Nanobody substitutions at an acidic site on ribonuclease T1

This site on ribonuclease T1 posed a problem of desolvation. Its helix and neighboring loops were crowded with carboxylates, which are costly to pull out of water, and the binder, a nanobody, had to repay that cost wherever it covered them.

Target sequence: MLGSKVLPAVFLAALSVLQVSAEDCVATCGSVCYWQEDIDEAVAAGYKLHQEGQTVGSNDYPHQYNNYEGFDFPGAAPYYEWPILSSYDAYDGGSPGADRVVFNDGGDFQAAITHTGASGNNFVACT

Starting binder: QVQLVESGGGLVQPGGSLRLSCAASGFTFMFYAMNWVRQPPGKGLEWVSGIRSFTGYTVYADSVEGRFTIIRDNDKKMVYLQMTSLKTEDTAVYYCAKDRRRRGDRNEVYVSHEGQGTQVTVSS

Predicted structure:
């Protein structure tokens, strides 16, 4: 469980329970477990920069991901990759590590992918 | 240099309200989750609440849930803690902290603080 329960269920009538499904990994990249909250935060971060036309880091993230590996993504191209860090810190332009979230031009999550377990600069899907 | 400057503490009666503020500088604020932690008299640090930057997800310690609200303003690089229904047990020095989320075990949040804190005293 995330070191605390995610709740605000409700502060007033229109409030909702902030649901925590972080107990299960929604993507495992090598040995790194990412919760839904981790995925959502990374996609939101990358998509915000994409919408603003901005990049960070020496490799200019987010940038277009051409899907040469041939993953079967649920949404339409174009796709973009953004680092998701095994430290669970937000990516802010430093070392990108091995793991990425992929989102499309509408900001829709497609997959988590990783260099871990792949040859060279290739990716495999996180499980 | 990371700087976090807390303010807004004071003396209040049980049942009262306060709003704490945290001004952040020296890092790219919008990339980091932010937290409030507190140190009651003679005790160690106790995590209070956290907020994610991009999704806005909030989380609260059981002891404050329903009474405290964490808010952030990325444009102003501010974090706030709106406290209501204060109890004597809420007496502490309050710090904001740049997040280090738990690793592996899912149940632990590791945080550190940089600022001097702001004293909240709840007393009749």

All structures and outcomes here were computed, and no affinity was measured. Numbering runs sequentially along each chain rather than by an antibody scheme, and every substitution was made in the binder.

Trial 1 made R101G and E108D, and the binder was predicted to bind more strongly. Binder Arg101 had only grazed target Asp89, and neither Gly101 nor either residue at 108 made a steady contact. The pose shifted, letting binder Arg52 hydrogen-bond to the backbone of target Tyr88, so the benefit may have been indirect. Both substitutions were carried forward.

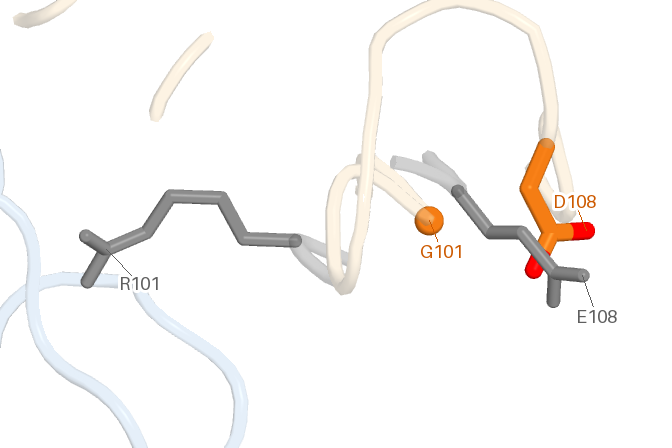
R101G and E108D, with old side chains gray and new ones orange; target residues, blue in close-ups, are too distant to appear here. Only one of the repeated predictions is pictured each time, with dashes for its possible hydrogen bonds; the text goes by what most predictions agree on, which may be fewer bonds.

With Y32G and S53T in place, trial 2 was predicted to engage the target far worse than the running best. Binder Tyr32 had rested against target Asp89 and hydrogen-bonded to Asp92, while binder Ser53 had bonded through its backbone to target Glu41. No reliable pose emerged. Glycine removed the ring, and branched threonine may have crowded the loop.

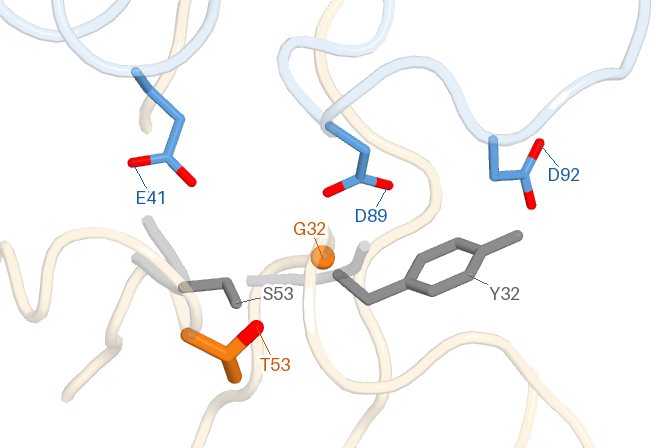
Y32G and S53T beside target Glu41, Asp89 and Asp92.

With F54R and T55A applied in trial 3, predicted binding was sharply reduced. Binder Phe54 had covered target Glu41, Ala44, Ala45, Lys48 and Ala90. Binder Thr55 had lain against target Asp40 and bonded to Glu41 through backbone and hydroxyl. The variant could not be placed with confidence, perhaps for want of the ring, the hydroxyl or both.

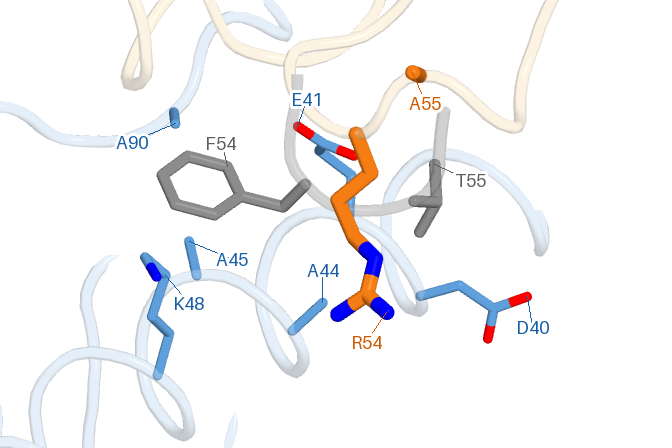
F54R and T55A with target Asp40, Glu41, Ala44, Ala45, Lys48 and Ala90.

When trial 4 introduced S53A and Y57K, the target was expected to be held far more weakly. Binder Ser53 had bonded to target Glu41, and binder Tyr57 had leaned on target Glu37. No dependable structure showed what replaced these contacts.

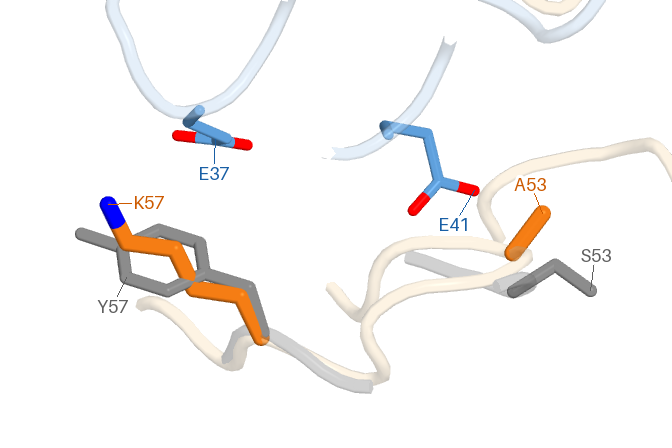
S53A and Y57K near target Glu37 and Glu41.

Carrying F54R and R102S, the trial 5 binder was computed to underperform the running best badly. Besides the Phe54 ring, it gave up Arg102, which had touched target Trp35 and Tyr88 and formed a salt bridge with Asp38. Arginine suits such a mix of aromatic and acidic partners, but the pose was uncertain and the two losses could not be separated.

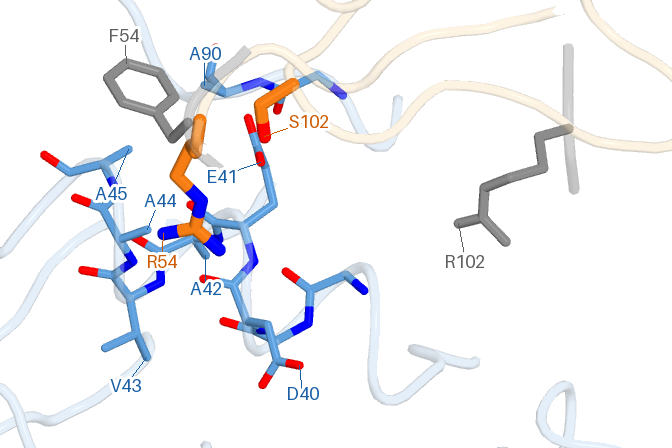
F54R and R102S with target Asp38 through Ala45, Asp89 and Ala90.

The S53K and R102M variant of trial 6 was predicted to bind far less tightly than the running best. No trustworthy pose was found. Methionine kept much of arginine's length but could not pair with target Asp38, and lysine may have disturbed the binder loop around target Glu41.

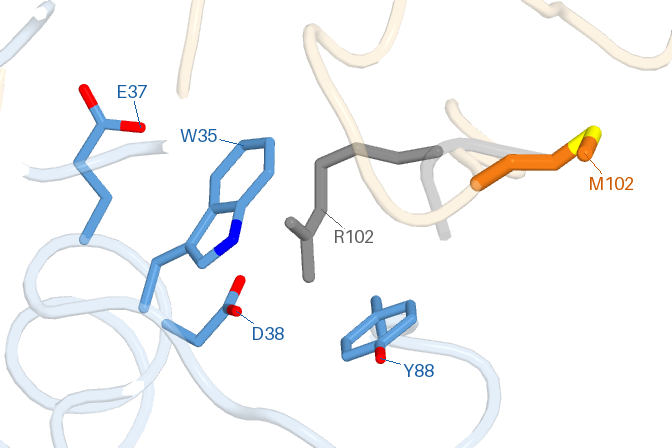
R102M among target Trp35, Glu37, Asp38 and Tyr88.

Edited by T55N and R103M in trial 7, the binder was expected to bind much less strongly. Binder Arg103 had merely brushed target Tyr88, whereas binder Thr55 had been closely bonded to target Glu41. That made threonine the likelier loss, though no settled pose supported the inference.

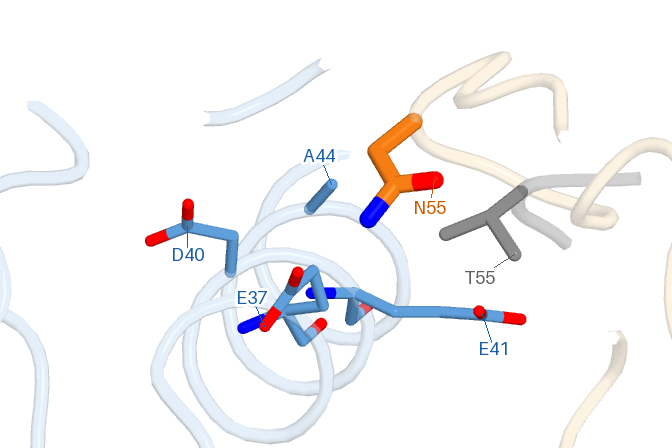
T55N with target Glu37, Asp40, Glu41 and Ala44.

With Y57K and R100Q in place in trial 8, modelled binding was worse than for the running best. Binder Arg100 had formed a salt bridge with target Glu37, and Gln100 found no steady partner. In a shifted pose, binder Lys57 kept tyrosine's contact with that glutamate and added its own bridge, which apparently did not compensate.

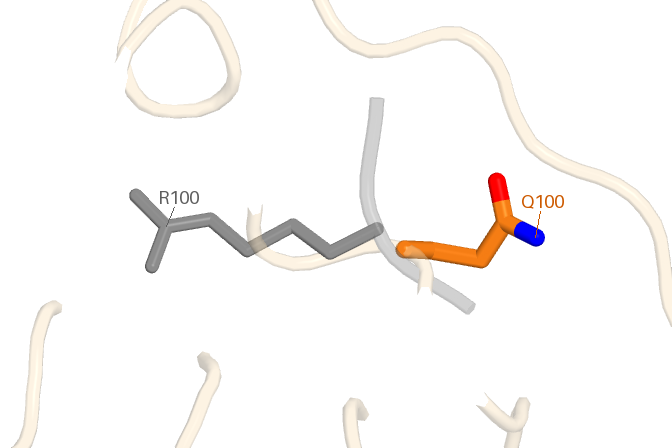
R100Q, with no target residue near enough to draw.

With M30L and S53A applied in trial 9, predicted binding fell steeply. Binder Met30 had scarcely reached target Lys48, and the variant had no convincing pose. Alanine retained the backbone that had bonded to target Glu41, so binder Ser53 may have helped shape its loop, although it was never changed alone.

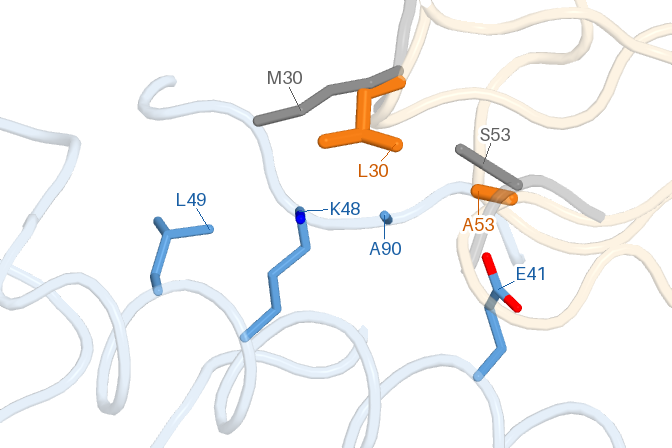
M30L and S53A near target Glu41, Lys48, Leu49 and Ala90.

When trial 10 introduced F31M and R52I, the target was predicted to be held much more weakly. Binder Phe31 had shared a backbone hydrogen bond with target Ala90 and lain against Asp92. Binder Arg52 had bridged target Glu37 and Asp38 while contacting Glu41 and Tyr88. Isoleucine could offer no such charge pairing, a plausible reason that no clear pose emerged.

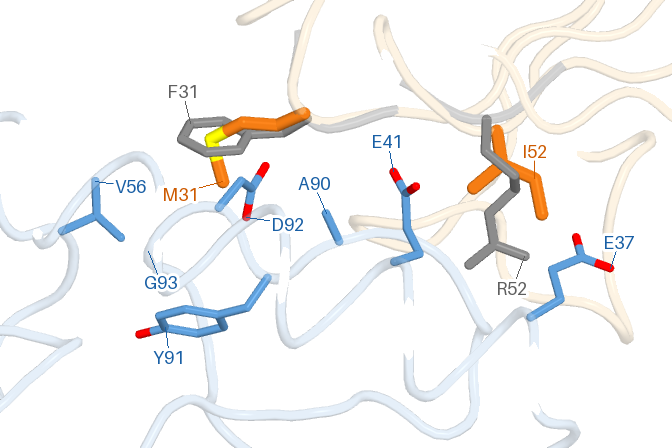
F31M and R52I with target Glu37, Glu41, Val56, Ala90 and Asp92.

Carrying Y57R and D108E, the trial 11 binder was computed to roughly match the running best. Binder Arg57 kept the contact with target Glu37 and added a salt bridge, while position 108 stayed unengaged. As the pose moved, binder Arg52 traded its bridge to target Asp38 for one to Glu41, and binder Gly101 and Asp105 reached target Asp89 and Trp35, respectively. The rearrangement brought no clear gain, and neither substitution was kept.

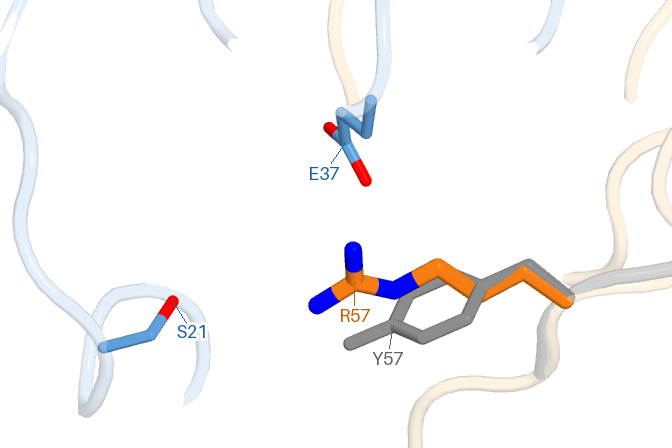
Y57R beside target Ser21 and Glu37.

The R100L and D105S variant of trial 12 was predicted to bind far more tightly than the running best. Binder Leu100 gave up the bridge to target Glu37 and only skimmed Leu12 and Asp89, while binder Ser105 lost a faint contact with target Trp35. In the new pose, binder Val37 and Trp47 met target Leu15, and Trp47 also met target Val17, but binder Arg102 left target Trp35 and Asp38. Nonpolar packing, or removal of a carboxylate near an acidic surface, may have outweighed the lost bridges. Both substitutions were carried forward.

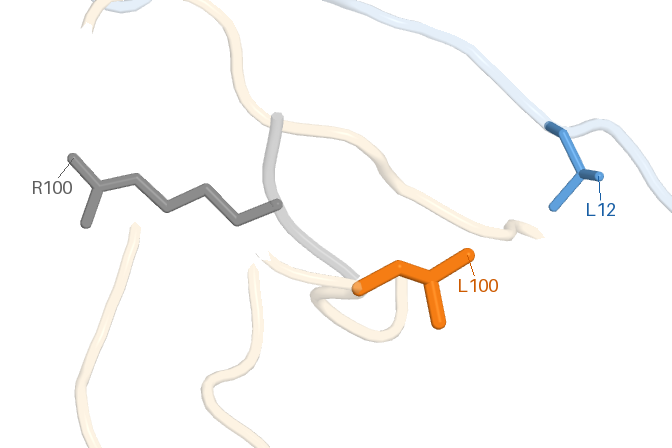
R100L near target Leu12.

Edited by Y32H and L100I in trial 13, the binder was expected to bind more strongly. Binder His32 preserved the hydrogen bond to target Asp92 and also nestled against it, perhaps because the smaller ring fitted more closely. Binder Ile100 just grazed target Asp89. The pose shifted and the contacts with target Leu15 and Val17 disappeared, while binder Arg52 pressed against target Glu37 and binder Arg102 bonded to the backbone of target Cys33. Binder Asp99 came close to the like-charged target Asp89. Both substitutions were kept.

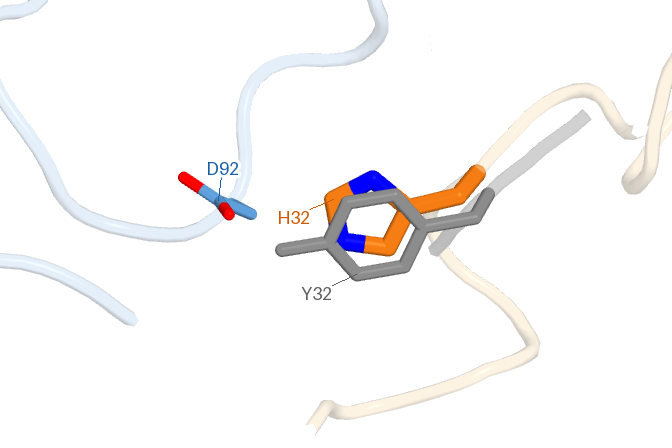
Y32H beside target Asp92.

With H32Q and R52N in place, trial 14 was predicted to engage the target far worse than the running best. In an altered pose, binder Gln32 hardly reached target Asp92, losing the hydrogen bond. Binder Asn52 still touched target Glu41 but no longer bridged Glu37 and Asp38, consistent with its short, neutral side chain.

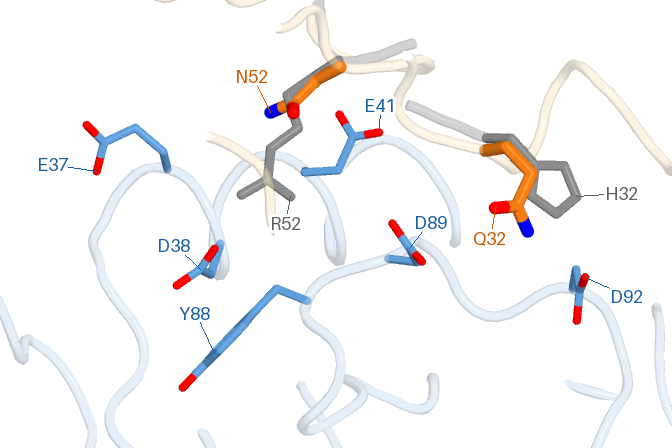
H32Q and R52N with target Glu37, Asp38, Glu41, Tyr88, Asp89 and Asp92.

With H32K and T55K applied in trial 15, computed binding was greatly reduced. Binder Lys32 left target Asp92 for a salt bridge with Asp89. Binder Lys55 kept the backbone bond to target Glu41 but lost the side-chain bond, and binder Arg103 lost a bridge to target Glu37. Extra positive charge seemed a poor replacement for well-placed hydrogen bonds.

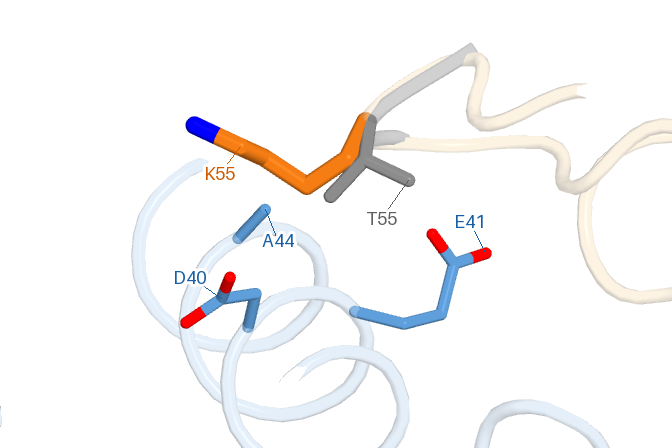
T55K against target Asp40, Glu41 and Ala44.

When trial 16 introduced D99K and R103N, the target was expected to be held far more weakly. Binder Lys99 relieved the like-charge contact with target Asp89 but formed no bridge. Binder Arg103 had paired with target Glu23 and Glu37 and lain on Trp35, whereas Asn103 held nothing steadily. Binder Arg106 took over part of that role as the pose moved, but binder Arg102 lost its hydrogen bond to target Tyr88. These losses probably outweighed any relief.

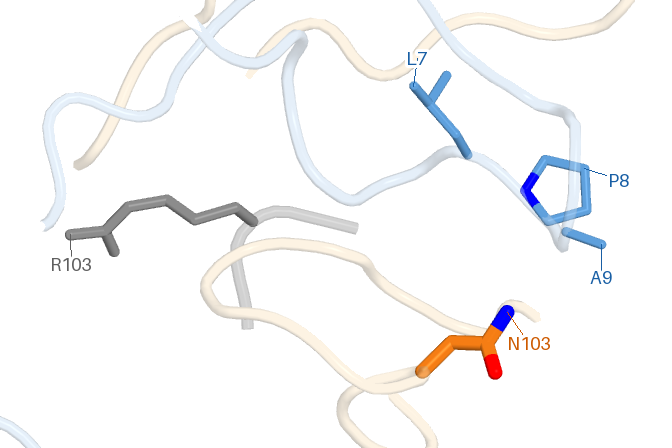
R103N with target Leu7, Pro8 and Ala9.

The best design overall came from trial 13. It differed from the start by Y32H, R100I, R101G, D105S and E108D, and was predicted to bind far better.

Final binder: QVQLVESGGGLVQPGGSLRLSCAASGFTFMFHAMNWVRQPPGKGLEWVSGIRSFTGYTVYADSVEGRFTIIRDNDKKMVYLQMTSLKTEDTAVYYCAKDIGRRGSRNDVYVSHEGQGTQVTVSS

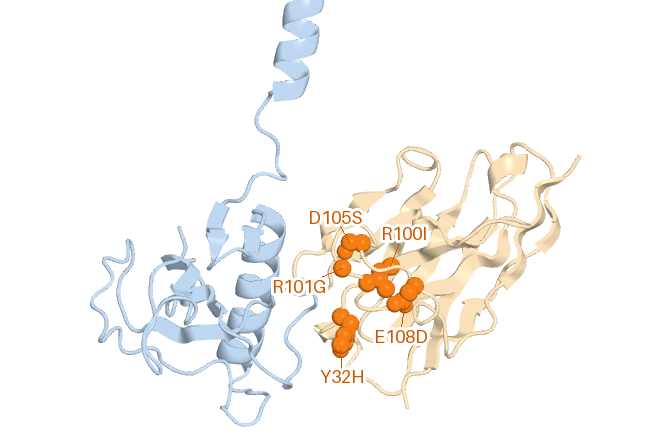
The whole final complex, target pale blue and binder pale orange, with side chains that differ from the start as orange spheres.

The predictions favored a binder that gripped target Glu41 with its Ser53, Phe54 and Thr55 loop: a small polar residue, an aromatic ring over the helix, and a hydroxyl. They favored binder arginines at 52, 102 and 103, reaching target Glu23, Glu37, Asp38 and Trp35, along with binder Phe31 on target Leu49 and Val56 and a hydrogen-bonding ring at binder position 32 facing target Asp92. The better binders also had an aliphatic residue at 100, glycine at 101 and serine at 105, while 57 appeared to accept tyrosine or arginine. Because substitutions came in pairs, each preference remained an inference. The predictions disfavored altering the binder's 53 to 55 loop, removing those three arginines, or adding positive charge at the expense of existing hydrogen bonds and packing.